Mutations in a minibinder designed against Savagea pullulanase

The starting design was an 86-residue helical minibinder, modelled with its first two helices against strands and loops of pullulanase from Savagea. Every structure and binding outcome described here was predicted by computation rather than measured.

Target, possibly a single domain of the enzyme: MEIQLKEIERIEDPTGILAGVREEVHFVVRFEDEEDELYRADGIGVRLLIHVDEQAILAHFIYETADGAILQYELDEDELQALYEHYAQNK

Starting binder: SSMSPEELLEEVKKLIRFLQTVPPEEQEKVVDAFLEKIKKEFGADEEEIEEIREKILRAFEEGDAREAENELKKFVEELLRRELSQ

Predicted structure:
Amino acid sequence: MEIQLKEIERIEDPTGILAGVREEVHFVVRFEDEEDELYRADGIGVRLLIHVDEQAILAHFIYETADGAILQYELDEDELQALYEHYAQNK
Amino acid sequence: SSMSPEELLEEVKKLIRFLQTVPPEEQEKVVDAFLEKIKKEFGADEEEIEEIREKILRAFEEGDAREAENELKKFVEELLRRELSQ
């Protein structure tokens, strides 16, 4: 699995009532196995929602890079951990 | 109101995006806090506030953040339209 960090953006709490910093992270991810259902020649998009202070992934969404269409797939724990480690090393 | 239409629509987007990071048991108080700001800023009546509150929370219960955003945008656009009519 090849990972490319594209963007990190702070998620603002417009109400200010909950504690903790939250971020939205975008990746392009390329799977090596062409028979993988997530394989795309140009990779897929992954949107991670992160609680910075708790060092936790709150949610993730997989999408087509061309038009942003959400895919009904989920990454496994090892894939999510790899994305988190890449984010943590490059923020 | 002191907020431009563009700023208010951006605040709606920020709220929906933030709610996606909030556990269900805390979503209600976040929505209530936002709507109290809107009520205070634009003077919307209590019945209208309760109606939009239920629509937002139901949409999130069903996992449909886009529906929540669309309903809230429609609500604030109506409030903006009324303000211009005064």

On binder helix 1, Arg17 formed salt bridges with target Glu9 and Glu24, while Gln20 and Thr21 hydrogen-bonded to target Arg47 and Arg22, respectively. Binder Leu15 and Phe18, together with Val30, Ala33 and Phe34 of helix 2, covered the target loop spanning Ile11 to Leu18. Each mutant was made from, and compared with, the best design so far, termed the parent.

The first mutant changed lysine 14 to methionine, glutamate 26 to arginine and lysine 37 to proline. Lys14 had touched target Pro14 and paired with target Glu12, Glu26 had grazed target Leu18, and Lys37 had hydrogen-bonded to the target's Pro14 backbone. The mutant was predicted to lose heavily to the parent on binding. Met14 kept the packing without the salt bridge, and Pro37 made no lasting contact. Proline may have disturbed helix 2, but its effect was not isolated.

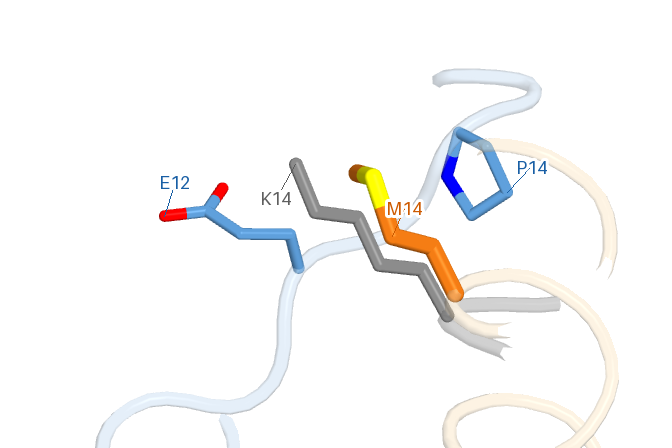
Lysine 14 to methionine beside target Glu12 and Pro14, with the old side chain gray, the new one orange and target residues blue. Each close-up shows one of several predicted models, with close polar atoms joined by dashes; the text counts only contacts that most of the models share.

The second mutant changed alanine 33, which rested on target Thr15 and Ile17, to glycine. The complex was expected to form less readily. Gly33 scarcely reached either residue, and binder Val30 lost target Ile17, suggesting that the methyl group supported local packing in this parent.

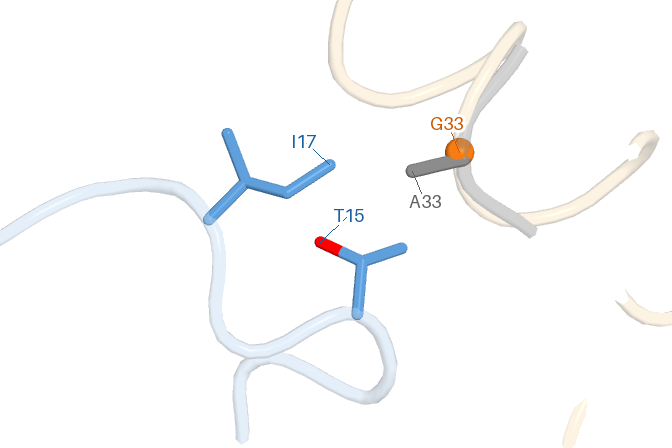
Alanine 33 to glycine beside target Thr15 and Ile17.

Next, valine 30, which lay against target Ile17 and Leu18, was mutated to leucine. The binder was predicted to be a far looser partner. It could not be placed reliably on the target, perhaps because the longer side chain did not fit.

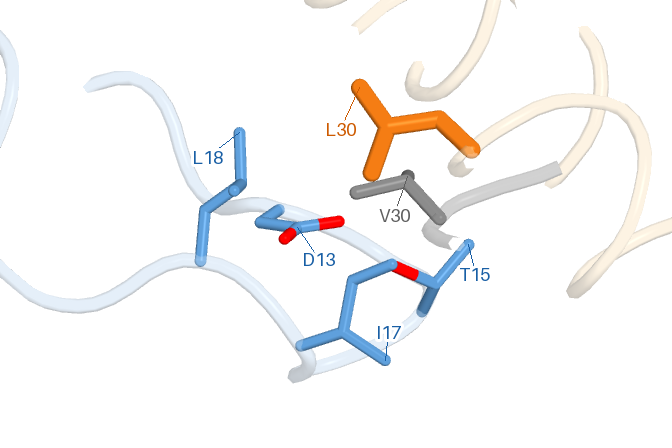
Valine 30 to leucine near target Ile17 and Leu18.

The fourth mutant combined glutamate 11 to lysine, phenylalanine 18 to leucine and alanine 33 to glutamine. Glu11 had sat near the like-charged target Glu12, Phe18 on target Ile11, Asp13, Pro14, Leu18 and Arg22, and Ala33 on target Thr15 and Ile17. The set was expected to weaken the complex greatly. Lys11 grazed target Pro14, the new leucine lost target Pro14 and Arg22, and Gln33 kept alanine's partners. Some neighbouring packing also disappeared, but no single mutation could be blamed.

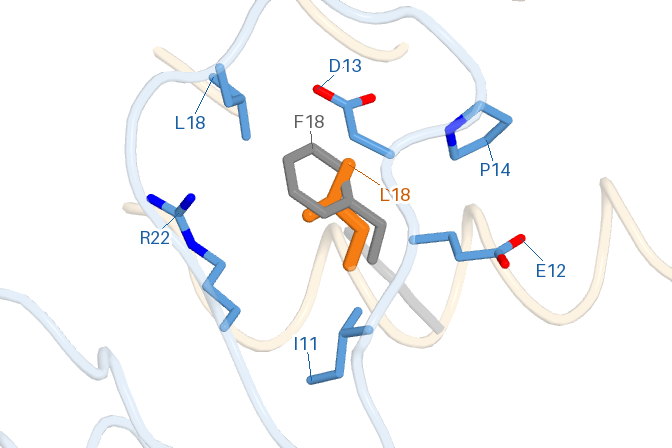
Phenylalanine 18 to leucine among target Ile11, Asp13, Pro14, Leu18 and Arg22.

The fifth changed lysine 29 to tyrosine, valine 30 to serine and lysine 37 to arginine. Lys29 and Val30 had both touched target Ile17, and Lys37 the target backbone. The modelled interaction was much weaker than the parent's, and no dependable arrangement emerged. Placing polar serine against hydrophobic target Ile17 and Leu18 was one possible cause.

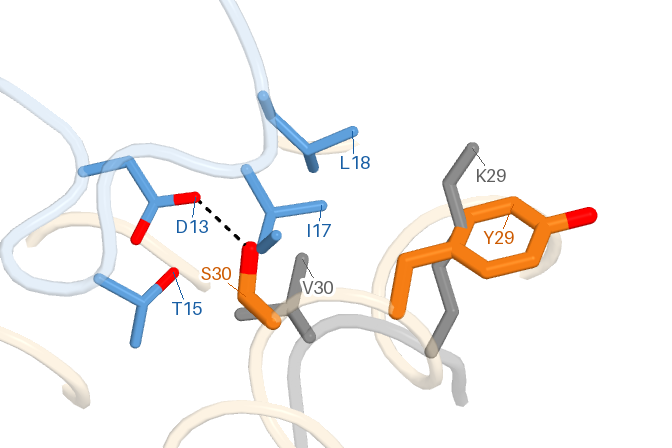
Valine 30 to serine and lysine 29 to tyrosine near target Ile17 and Leu18.

The sixth carried phenylalanine 18 to tyrosine, threonine 21 to glutamine and glutamate 26 to aspartate. Phe18 had covered the target loop, Glu26 had skirted it, and Thr21 had nestled against target Arg22, Leu49 and Leu58. These mutations severely hurt predicted binding. The binder's position became uncertain, possibly through crowding by the larger residues at 18 and 21.

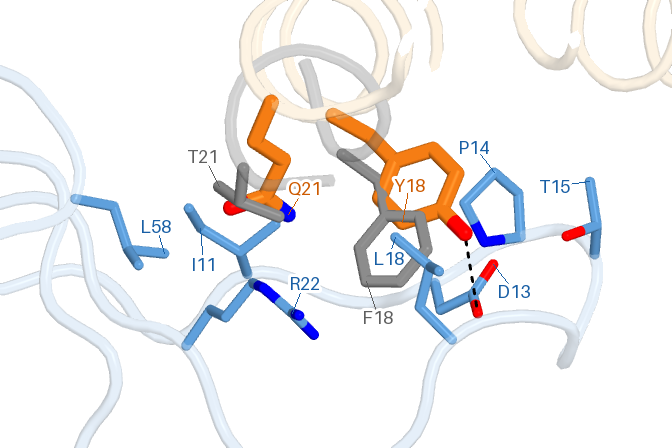
Phenylalanine 18 to tyrosine and threonine 21 to glutamine near target Ile11, Leu18, Arg22 and Leu58.

Glutamate 26, in marginal contact with target Leu18, was then mutated to valine. This mutant fell far behind the parent in computed binding and had no trustworthy placement. The slight original contact did not explain so large a loss.

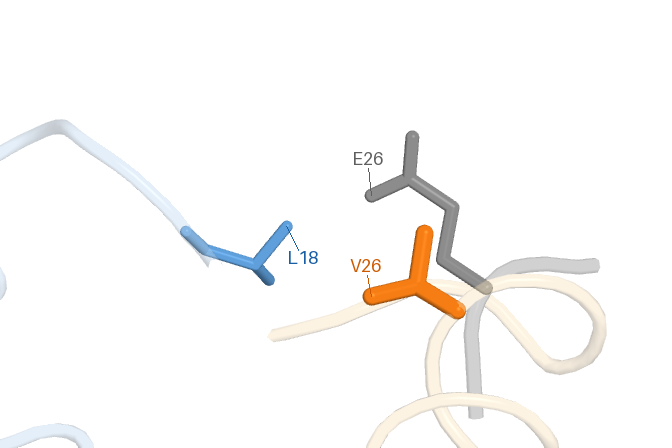
Glutamate 26 to valine beside target Leu18.

The eighth mutant changed threonine 21 to phenylalanine, alanine 33 to aspartate and lysine 37 to glutamate. Thr21 had bonded to target Arg22, while the other two had met the target loop. The complex was predicted to form far less readily, and its geometry was unresolved. Bulk at 21 or added negative charge near an acidic loop could have contributed.

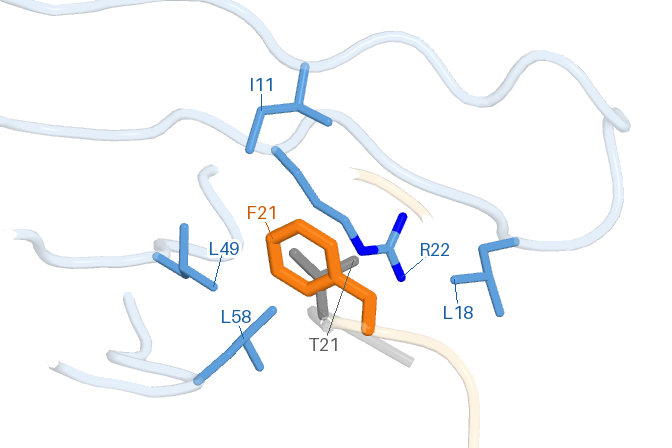
Threonine 21 to phenylalanine near target Arg22, Leu49 and Leu58.

In the ninth, lysine 37, the hydrogen-bond donor to the target's Pro14 backbone, became isoleucine. The model made this binder a much looser partner. Ile37 had no persistent contact, and binder Lys29 lost target Ile17. In this parent, the lysine may have helped hold helix 2 against the loop.

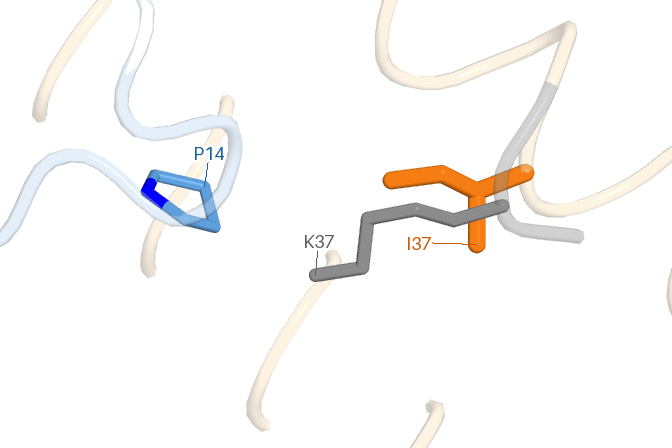
Lysine 37 to isoleucine beside target Pro14.

The tenth combined glutamate 11 to asparagine, arginine 17 to lysine and phenylalanine 18 to leucine. Glu11 had faced target Glu12, Arg17 had bridged target Glu9 and Glu24 close to the positive target Arg47, and Phe18 had covered the loop. The set was expected to strengthen the complex, and this mutant became the parent. Asn11 met target Pro14, Lys17 kept target Ile11 and Glu24, and the leucine touched target Ile11, Asp13 and Leu18. Relief of both like-charge pairings plausibly outweighed some lost packing. The same leucine had appeared in the much poorer fourth mutant, so it did not ensure a gain.

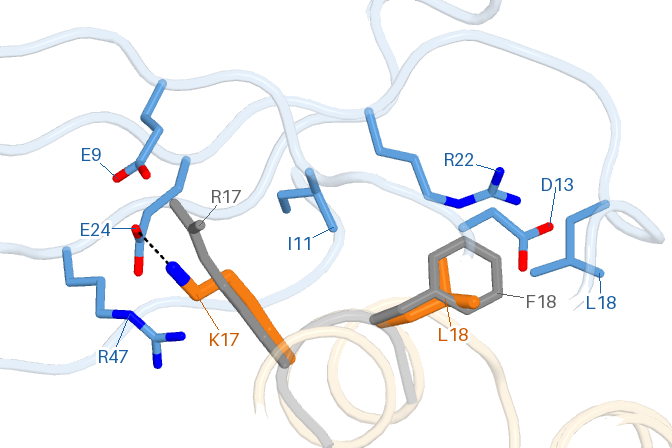
Phenylalanine 18 to leucine and arginine 17 to lysine near target Ile11, Leu18, Glu24 and Arg47.

Lysine 14, still touching target Pro14 and salt-bridged to target Glu12, was next mutated to asparagine. The predicted interaction was stronger, and the mutation was carried forward. Asn14 touched only target Glu12, binder Gln20 gained target Leu49, and binder Glu10 lay near the like-charged target Glu9. The salt bridge appeared dispensable, and helix 1 may have settled better against the strands.

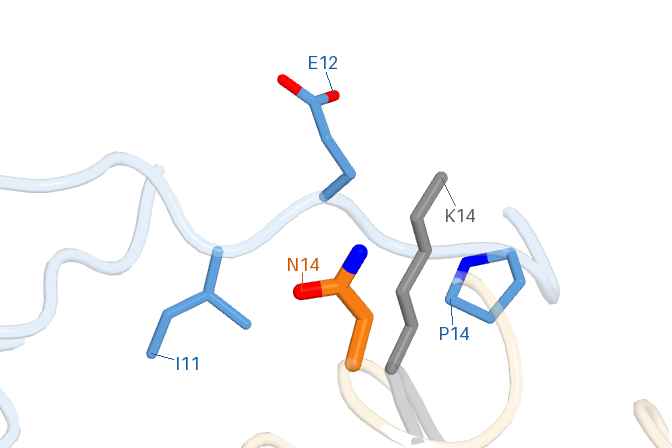
Lysine 14 to asparagine beside target Ile11, Glu12 and Pro14.

The twelfth mutant changed lysine 73, a helix 4 residue without regular target contact, to arginine. Predicted binding hardly changed, and the parent was retained. Arg73 likewise stayed off the interface, which probably explained the tie, although binder Phe34 lost target Thr15.

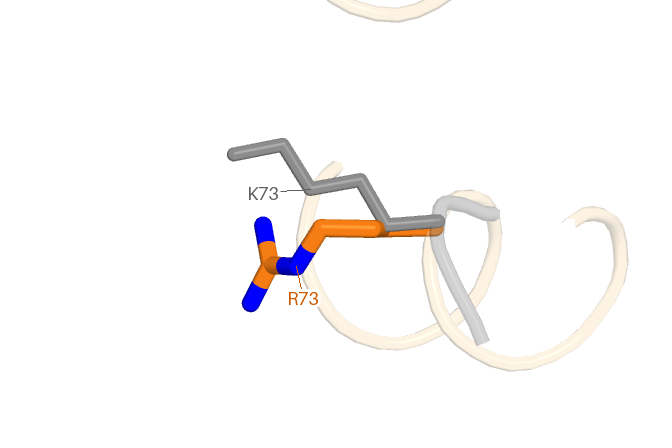
Lysine 73 to arginine, with no target residue close enough to draw.

The thirteenth changed isoleucine 38 to leucine, alanine 59 to glycine and phenylalanine 60 to methionine, all outside the interface. It roughly tied with the parent in computed binding and was not kept. The replacements also made no sustained target contact, consistent with their small effect.

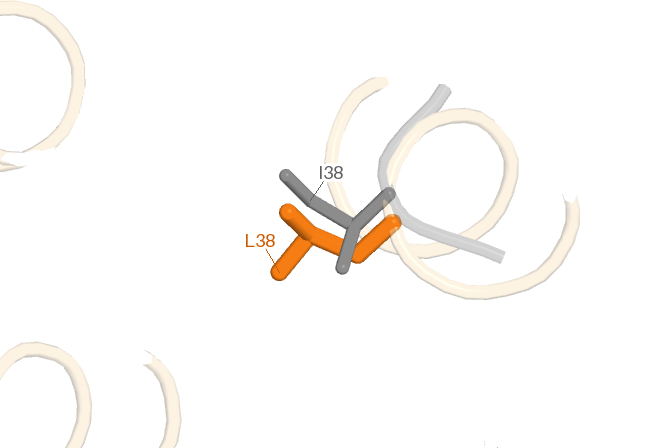
Isoleucine 38 to leucine, with no target residue close enough to draw.

Alanine 33 to glycine was then tested in the current parent, where the alanine still touched target Thr15 and Ile17. The complex was again expected to form less readily. Both contacts became faint, presumably for want of the methyl group.

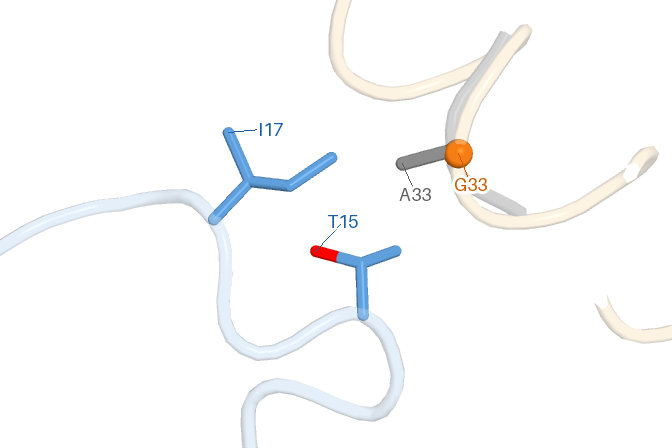
Alanine 33 to glycine next to target Thr15 and Ile17.

The fifteenth mutant changed asparagine 14 to valine, lysine 17 to histidine and phenylalanine 34 to serine. Asn14 had touched target Glu12, Lys17 had by now paired with both target Glu9 and Glu24, and Phe34 had covered target Pro14 and Thr15. The binder was predicted to be a far looser partner, with no credible placement. Mostly uncharged histidine and small, polar serine may have sacrificed salt bridges and packing, respectively.

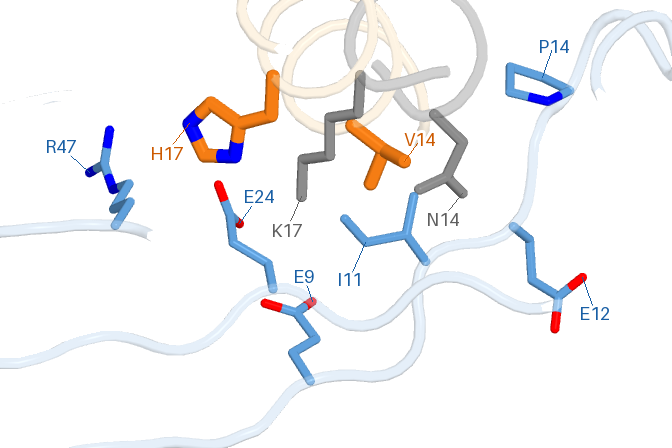
Lysine 17 to histidine and asparagine 14 to valine near target Glu9, Glu12 and Glu24.

The sixteenth combined alanine 33 to glycine, lysine 37 to isoleucine and valine 76 to alanine. Ala33 had touched target Thr15 and Ile17, Lys37 had bonded to the target backbone, and Val76 had lain off the interface. The set was expected to leave the complex about unchanged, so the parent stood. Gly33 and Ile37 only brushed the loop, and Ala76 stayed clear. The contacts did not explain why two previously harmful mutations were tolerated here.

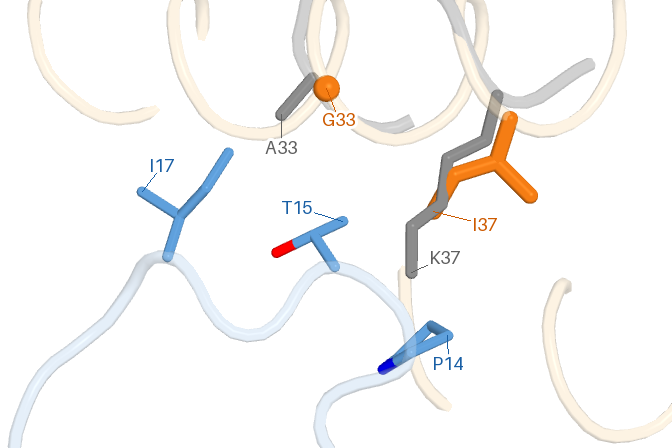
Alanine 33 to glycine and lysine 37 to isoleucine beside target Pro14, Thr15 and Ile17.

The best design overall was the eleventh mutant, carrying Asn11, Asn14, Lys17 and Leu18. Its interface was modelled with confidence, and its predicted binding was far better than the starting design's.

Final binder: SSMSPEELLENVKNLIKLLQTVPPEEQEKVVDAFLEKIKKEFGADEEEIEEIREKILRAFEEGDAREAENELKKFVEELLRRELSQ

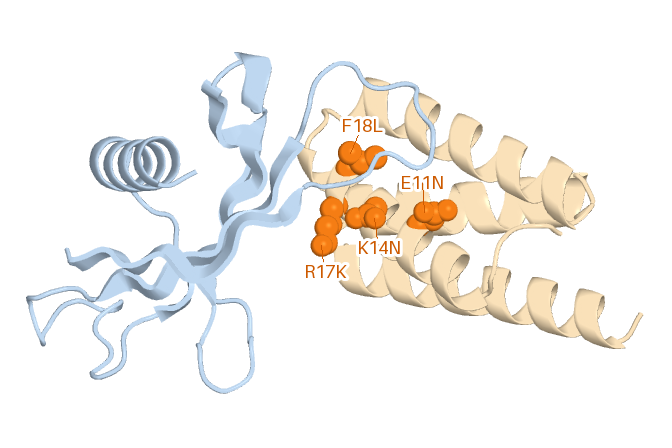
The whole final complex, with the target pale blue, the binder pale orange and side chains that differ from the start as orange spheres.

For this target, the predictions favored neutral asparagines at binder positions 11 and 14 beside the acidic loop, lysine at 17 facing target Glu9 and Glu24, and hydrophobic leucine at 18, although the changes at 11, 17 and 18 succeeded only as a set. The favored interface also retained hydrogen bonds from binder Gln20, Thr21 and Lys37, and nonpolar packing from binder Leu15, Val22, Val30, Ala33 and Phe34. The predictions argued against leucine at 30 and valine at 26, and against glycine at 33 or isoleucine at 37, each harmful alone though tolerated in one combination.